# Designing a nanobody against a terminase large subunit

The target was a bacterial protein annotated as containing a terminase large subunit gp17-like C-terminal domain, and the sequence used may represent just one domain. All structures and binding outcomes here are computational predictions, computed by a model rather than measured.

Target sequence: MIEQHWPRIAGLHCQADGGIAAVWLAHDKDADCVHLYDSCLFRREVLAVVADGIKARGGWVPIAWAPGGKDIVERLLERGLNTLTEPAKDSPALAEAASLEIWERMRSGRFKAARQLTEWLDEFQAFGRREGQVPLDGYPLMSATRHAASMLSWAMRKADRGRRNYPETAIV

Starting nanobody: QVQLQESGGGLVQAGGSLRLSCAVSGISSSDAIMYWYRQAPGKQRELVAIITSSGRKVYADSAKGRFTISRDNTKNTVYLQMDNLKPEDTAVYYCNAFQNFQSYWGQGTQVTVSS

This is the structural model for those sequences.
Amino acid sequence: MIEQHWPRIAGLHCQADGGIAAVWLAHDKDADCVHLYDSCLFRREVLAVVADGIKARGGWVPIAWAPGGKDIVERLLERGLNTLTEPAKDSPALAEAASLEIWERMRSGRFKAARQLTEWLDEFQAFGRREGQVPLDGYPLMSATRHAASMLSWAMRKADRGRRNYPETAIV
Amino acid sequence: QVQLQESGGGLVQAGGSLRLSCAVSGISSSDAIMYWYRQAPGKQRELVAIITSSGRKVYADSAKGRFTISRDNTKNTVYLQMDNLKPEDTAVYYCNAFQNFQSYWGQGTQVTVSS
């Protein structure tokens, strides 16, 4: 069960073939536990359907994204979604480090995925059996997860919805 | 504010040893994944060693058997013990912390191994 006061953030990953992956995280700051409570893989859907699917999961939730999805993100913003103004950084080295932190958190009970998210879990298992460097494509739900996780400081509480989607401050 | 400060670099003859230190402030190094990287002139930065938050250690092939990463939680400091140094180990060595999905870099410390 996700507590209402936990800040939430979504991650969006746009594939070259037009597929769009989304995940939703909630951060229990007291336990420092990240909860992946929803995910969706949109396969060649028109953008209006994608936007409606995201809105159904809370259109107020900030959306992290990566530079390869800029065109889609701009069109989602025009449809009223809360996309972040700055993209998440996405490089092979950062993908490796983020993936390792997710595994370390799972080992210590500080990252949990809802058991009903079968597509996410299937991708996670295949991703965990890989050899060599983390691929930046082919695992869109994992990529969406990394985008949301890397921007976790931008997560927003439901009580704060309707506020600006910039960080609290960058100067102090 | 998170800060990493490397020290312990210098000039050493081939076959010698150095211990690099990375003093960490602003976060607990035991809650982070800690990395050592190095960059030789004209080359890309390369991984040397990792120590995870659970204490698991991973080494690049070039470092295995000669380098040891370790952590002293009471001093919030990470070490790289480098033994049997070779001229090809000459590089700037960087400490990196990854915590809460954020990457933090030190300024680097020069290691020069003379033949």
């Amino acid at each position: 069960m996700i507590e209402q006061h936990w800040p939430r953030i979504a991650g969006l990953h746009c594939q070259a073939d037009g597929g769009i992956a989304a995940v939703w995280l909630a951060h229990d700051k007291d336990a420092d536990c990240v909860h992946l409570y929803d995910s969706c893989l949109f396969r060649r859907e028109v953008l209006a359907v994608v936007a409606d699917g995201i809105k159904a999961r809370g259109g107020w939730v900030p959306i992290a994204w990566a530079p390869g999805g800029k065109d889609i993100v701009e069109r989602l913003l025009e449809r009223g979604l809360n996309t972040l103004t700055e993209p998440a950084k996405d490089s092979p080295a950062l993908a490796e480090a983020a993936s390792l932190e997710i595994w370390e958190r799972m080992r210590s009970g500080r990252f949990k995925a809802a058991r009903q998210l079968t597509e996410w879990l299937d991708e996670f298992q295949a991703f965990g059996r890989r050899e060599g460097q983390v691929p930046l494509d082919g695992y869109p739900l994992m990529s969406a997860t990394r985008h949301a996780a890397s921007m976790l400081s931008w997560a927003m509480r439901k009580a704060d919805r309707g506020r600006r989607n910039y960080p609290e401050t960058a100067i102090v | 504010q998170v800060q990493l400060q490397e020290s312990g670099g210098g000039l050493v003859q081939a076959g010698g040893s150095l211990r690099l230190s990375c003093a960490v402030s602003g976060i607990s190094s035991s809650d982070a994944i800690m990395y050592w990287y190095r960059q030789a002139p004209g080359k890309q930065r390369e991984l040397v060693a990792i120590i995870t938050s659970s204490g698991r250690k991973v080494y690049a092939d070039s470092a295995k058997g000669r380098f040891t990463i370790s952590r002293d939680n009471t001093k919030n400091t990470v070490y790289l013990q480098m033994d049997n140094l070779k001229p090809e180990d000459t590089a700037v060595y960087y400490c990196n912390a990854f915590q809460n999905f954020q990457s933090y870099w030190g300024q680097g410390t020069q290691v020069t191994v003379s033949s």

The site was a mostly helical surface, where the target's nonpolar A97, A98 and L100 lay beside its charged E101, E104, R105 and R107. Residues are numbered sequentially along each chain, without an antibody numbering scheme. Substitutions always refer to the binder, and each step was compared with the template, the best design up to that point.

## The loops over the helical face

Step 1 combined I33G in CDR1 with T52V in CDR2 and was disfavored by the calculation. I33 had packed against the target's L100 and E101, and T52 against its E104. The variant adopted a different pose, with V52 on target D122 and Q125 and G33 only grazing Q125. Removing the isoleucine side chain may have loosened the original fit, though the two effects were not separated.

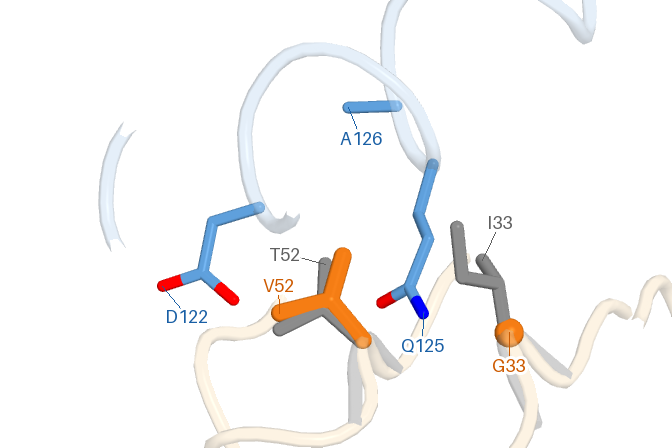
I33G and T52V near target D122, Q125 and A126, with the old binder overlaid on the new pose; old side chains are gray, new ones orange and target residues blue. Only one of the repeated predictions is pictured each time, with dashes for its possible hydrogen bonds; the description keeps to bonds found in a majority of the models.

Step 2, F98W with F101A in CDR3, was strongly disfavored. F98 had covered target A97, A98 and E101. F101 had lain against target A98, E101, I102, R105 and A149, with a backbone hydrogen bond to E101. With one ring enlarged and the other removed, the model found no reliable binding position.

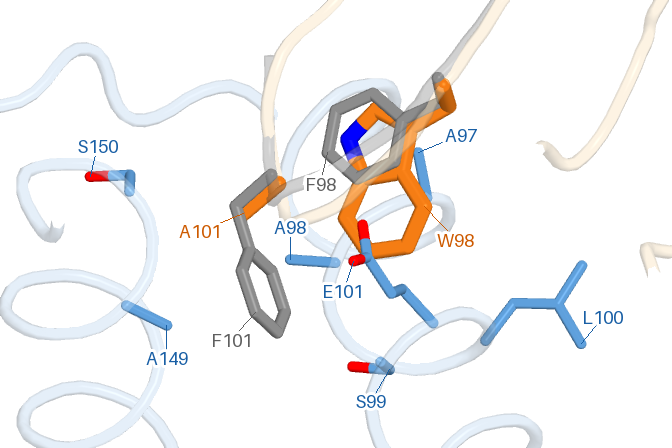
F98W and F101A overlaid on the earlier pose, with target A97, A98, E101 and A149.

In step 3, the calculation favored S54D, Q99R and N100S, and the variant became the template. Binder D54 gave up the serine's hydrogen bonds to target E104 and put a like charge near it, while neighboring S53 gained a backbone hydrogen bond to that glutamate. In CDR3, S100 kept the backbone bond to target E101 but lost the asparagine's bond to R105. R99, like the glutamine before it, only brushed E101. These contacts did not readily explain the gain.

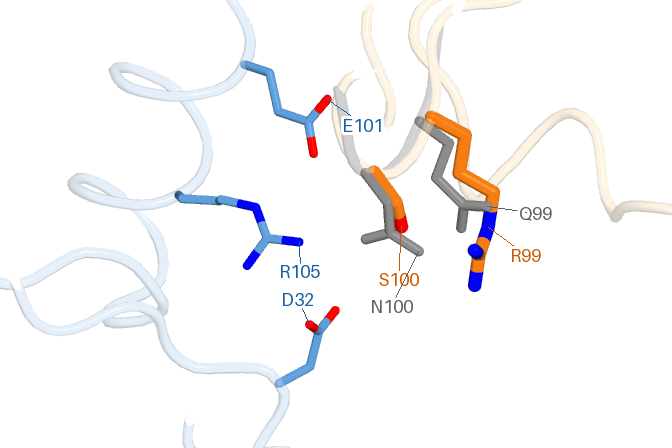
Q99R and N100S beside target D32, E101 and R105.

Step 4 paired I33L with F101S, which the calculation strongly disfavored. No dependable pose emerged. Leucine altered the shape of a side chain that now rested on target L100, E101 and E104, while serine was probably too small and polar to replace the phenyl ring.

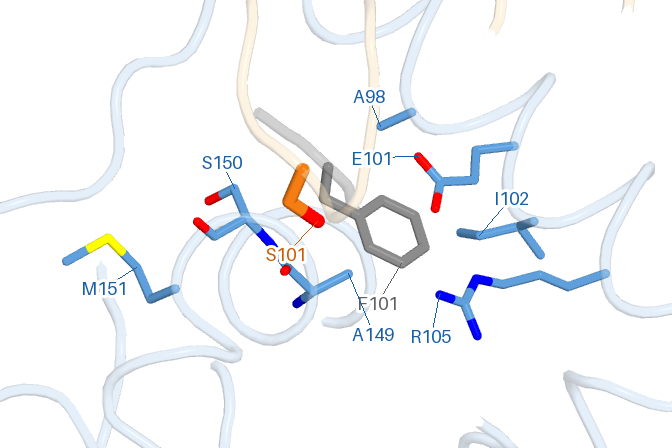
F101S overlaid on the earlier pose, among target A98, E101, I102, R105 and A149.

T52L and S103P, in step 5, were favored and carried forward. T52 had by then been only lightly touching target E104, whereas L52 packed against target L100. In CDR3, proline turned the serine's glancing contact with target L94 into packing. Both replaced a small hydroxyl side chain with hydrocarbon next to a leucine, a plausible source of the predicted gain.

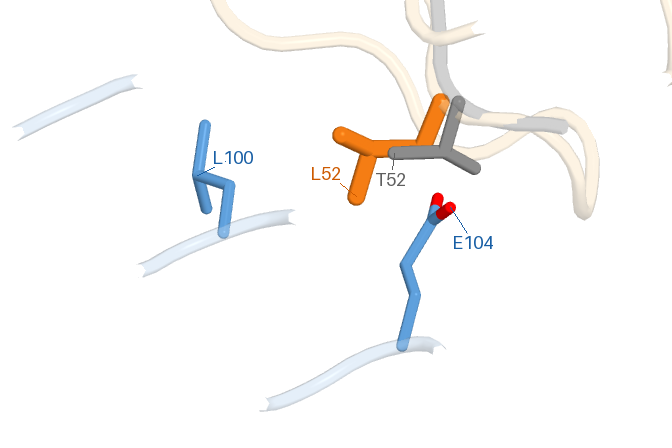
T52L beside target L100 and E104.

## CDR3 and its neighbors in CDR1 and CDR2

Step 6 introduced F98Y and S100G, and the calculation disfavored the pair. Y98 still packed on target A97, A98 and E101, and G100 retained the backbone hydrogen bond to E101. An added hydroxyl near alanines or a more flexible loop might have been costly, but the contacts showed no cause.

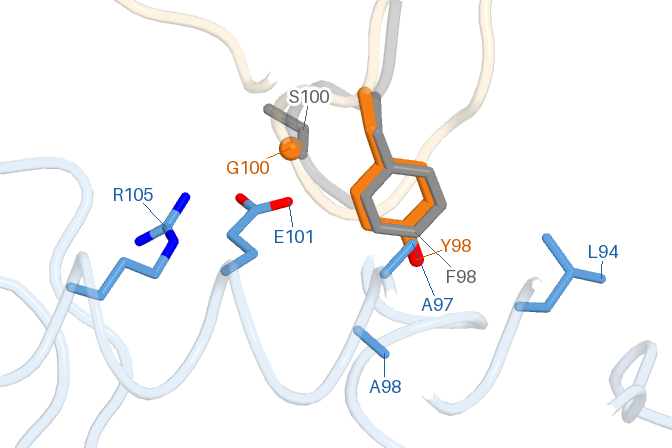
F98Y and S100G with target L94, A97, A98, E101 and R105.

L52Q with F101V, step 7, was heavily disfavored. Glutamine put a polar group where leucine had met target L100, and valine offered much less surface than phenylalanine. The model could not place this variant with confidence.

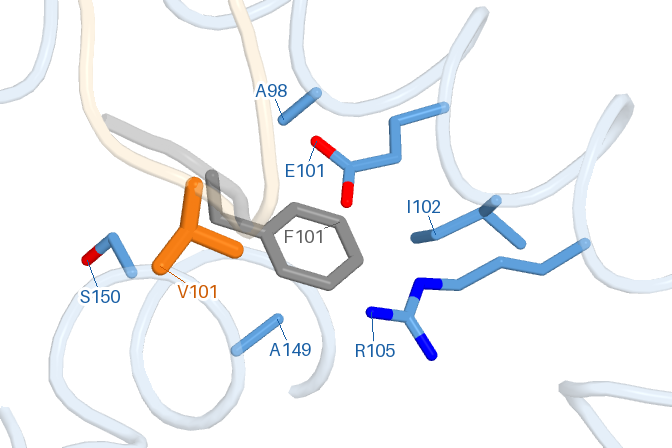
F101V overlaid on the earlier pose, facing target A98, E101, I102, R105 and A149.

For step 8, I33Y and F101K, the result was again strongly disfavored, with no trustworthy pose. Tyrosine may have been too bulky for the isoleucine's place over target L100. Lysine brought a positive charge to a ring position bordered by target I102 and R105, which seemed a poor chemical match.

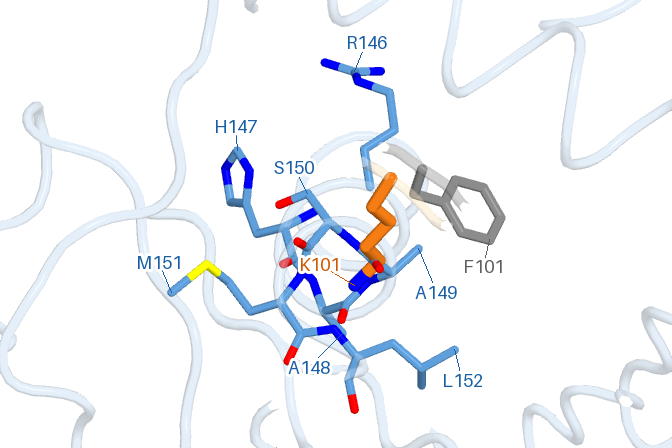
F101K overlaid on the earlier pose, near target R146, A149, S150 and M151.

## The CDR2 side of the site

Step 9 made S29F and S53P, a combination favored by the calculation and adopted as the template. Neither serine nor phenylalanine at CDR1 position 29 had a consistent target contact. P53 exchanged the serine's hydrogen bonds to target E104 for packing on it. Binder D54 came to rest against target R107, and I33 lost its contact with E104. Proline may have steadied CDR2, although its contribution was not isolated.

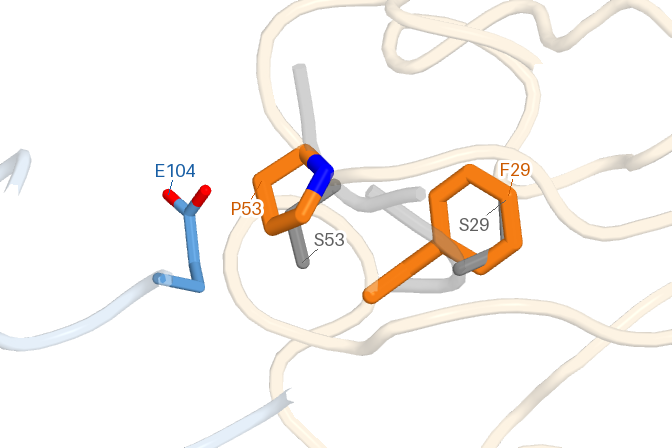
S29F and S53P, shown with target E104.

The calculation strongly disfavored R56E with Q102Y in step 10. Binder R56 had formed a salt bridge with target E104 while lying near the like-charged R107. E56 bridged to R107 instead, and binder D54 moved away from both residues. In CDR3, Y102 lost the glutamine's hydrogen bond to the backbone of target S150 and found no lasting replacement. An attractive new charge pair was therefore not enough to offset the other changes.

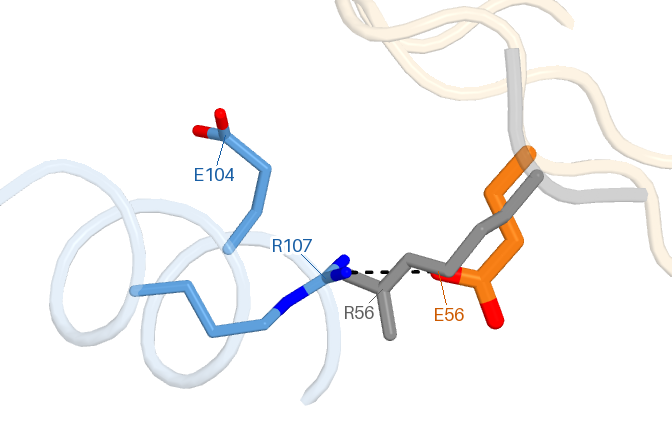
R56E with target E104 and R107.

Step 11, L52N and Q102T, was also strongly disfavored and gave no reliable pose. Asparagine was a polar partner for target L100, and threonine was probably too short to reach the S150 backbone. Either could have been responsible.

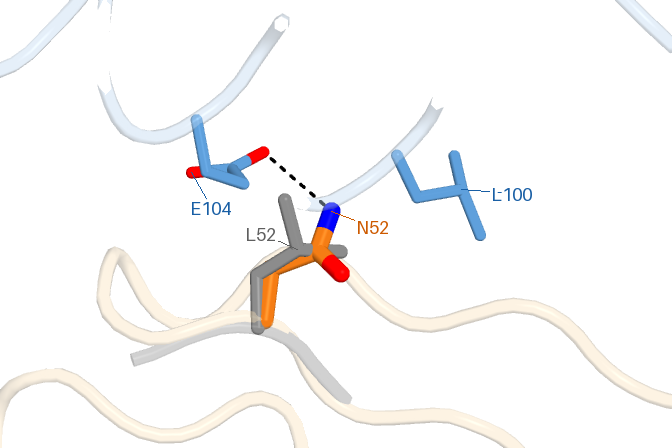
L52N beside target L100 and E104.

## The surface facing target A97 and L100

In step 12, Y35V and I50V were disfavored by a wide margin. Y35 had been skimming target A97 and L100, and V35 made no consistent contact, while V50 still packed on L100 as the isoleucine had. The pose shifted, bringing binder Y37 onto target A93 and L47 onto E96, and taking P53 and D54 off target E104 and R107. The larger side chains may have helped to set the binder's angle.

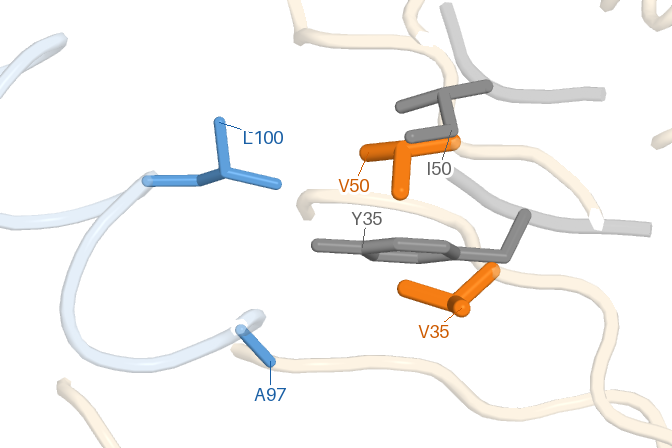
Y35V and I50V opposite target A97 and L100.

Step 13 changed CDR3 with F98S, R99A and F101Y, and was strongly disfavored. The binder docked differently, with S98 hydrogen-bonded to target Q133 and Y101 against P92 and L136. Both positions had left their helical contacts. A99 also lost a salt bridge that R99 had by this stage formed with target D32. Because the changes came together, tyrosine at 101 could not be judged alone.

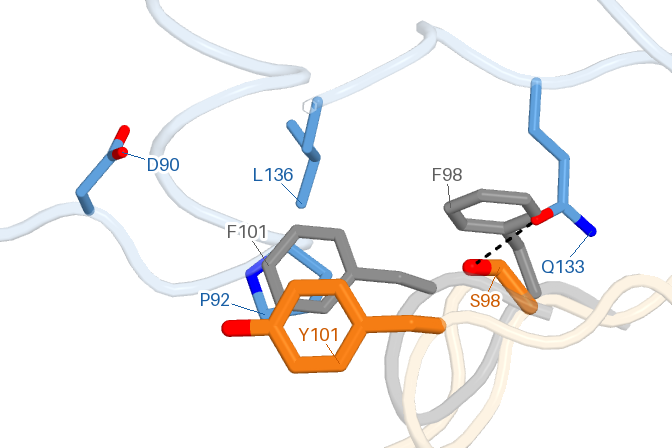
F98S and F101Y near target D90, P92, Q133 and L136, with the old binder overlaid on the new pose.

Y35F, I50L and L52V, in step 14, were neither favored nor disfavored, and the template was retained. F35 packed on target A97, L50 kept the contact with L100, and V52 lay against E104 instead of L100. Binder D54 lost its packing on target R107. This surface appeared to tolerate a set of conservative nonpolar exchanges.

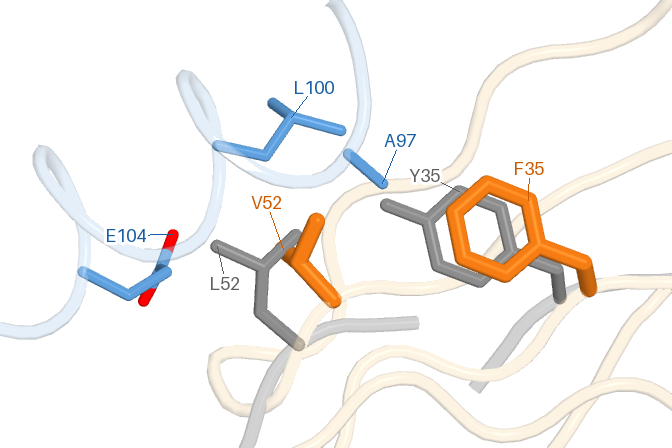
Y35F and L52V with target A97, L100 and E104.

## CDR1 and the other loops

Step 15 was the single substitution D31L, which the calculation favored, making it the template. The aspartate had no regular partner, and leucine only grazed target D32 and R110. Larger changes appeared earlier in CDR1, where I27 packed on the target's C-terminal V172 and S28 hydrogen-bonded to its backbone, through both main chain and side chain. Binder D54 also drew away from target E104 and R107. The benefit was probably indirect, perhaps because removing a negative charge near target D32 let the loop settle.

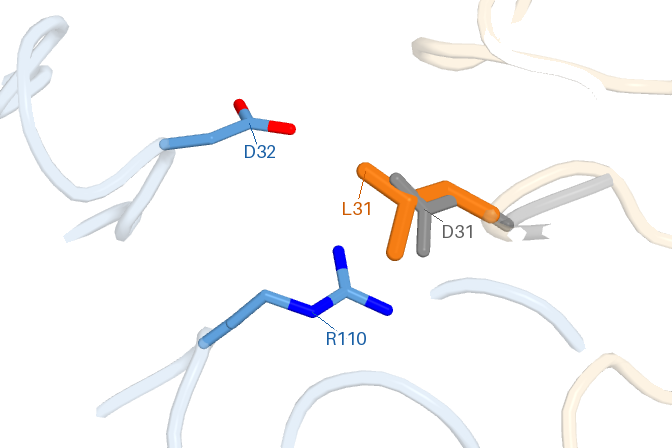
D31L near target D32 and R110.

F101L alone, in step 16, was strongly disfavored by the calculation. No credible pose remained, although leucine is also hydrophobic. This isolated position 101, and suggested that the broad, flat ring was needed to span the surface formed by target A98, E101, I102, R105 and A149.

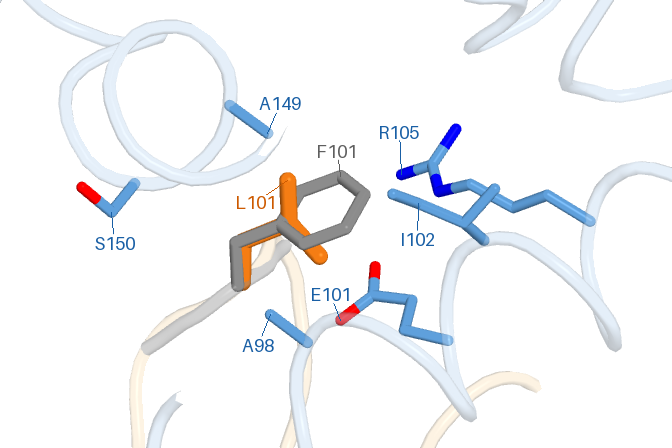
F101L overlaid on the earlier pose, among target A98, E101, I102, R105 and A149.

Step 17 combined S28V, L52F and P53L, and the calculation disfavored it heavily. V28 kept the main-chain bond to target V172 but traded the hydroxyl's bond for packing, and binder V2 also reached V172. F52 and L53 still met target L100 and E104, respectively, while binder I50 lost L100. The missing hydrogen bond or a bulkier, less constrained CDR2 might have accounted for the decline.

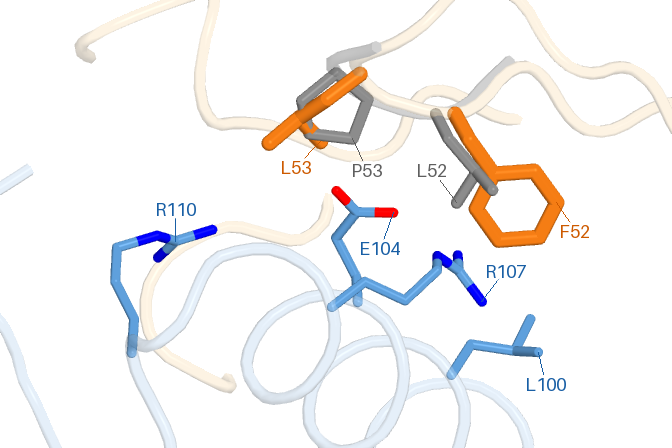
L52F and P53L with target L100, E104, R107 and R110.

## The whole interface

The best design came from step 15 and carried S29F, D31L, T52L, S53P, S54D, Q99R, N100S and S103P. It was greatly favored over the starting nanobody, and its interface was predicted with confidence.

Final nanobody: QVQLQESGGGLVQAGGSLRLSCAVSGISFSLAIMYWYRQAPGKQRELVAIILPDGRKVYADSAKGRFTISRDNTKNTVYLQMDNLKPEDTAVYYCNAFRSFQPYWGQGTQVTVSS

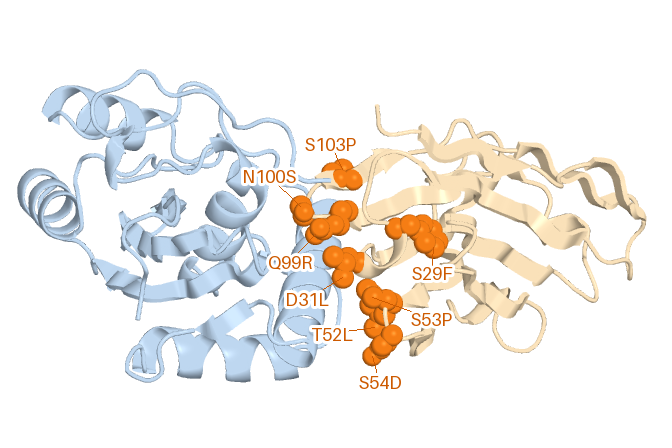
The final complex, with the target pale blue, the binder pale orange and side chains that differ from the start as orange spheres.

Above all, the predictions favored phenylalanine at binder position 101, against target A98, E101, I102, R105 and A149. Every variant that replaced it was strongly disfavored, though only leucine was tested alone. Around it, the preferred CDR3 had F98 over the target's alanines, R99 paired with target D32, the backbone of S100 bonded to target E101, Q102 reaching the target's S150 backbone, and P103 on target L94.

Around target L100, the predictions favored medium-sized aliphatic side chains at binder positions 33, 50 and 52, with an aromatic residue nearby at 35 and P53 against target E104. In CDR1 they preferred leucine to aspartate at 31, with I27 and S28 engaging target V172.

The main change to avoid was loss of F101. On the weaker evidence of combined substitutions, the predictions also argued against replacing I33, F98 or Q102, putting an amide or aromatic side chain at 52, shrinking 35 and 50 together, and reversing the charge at 56.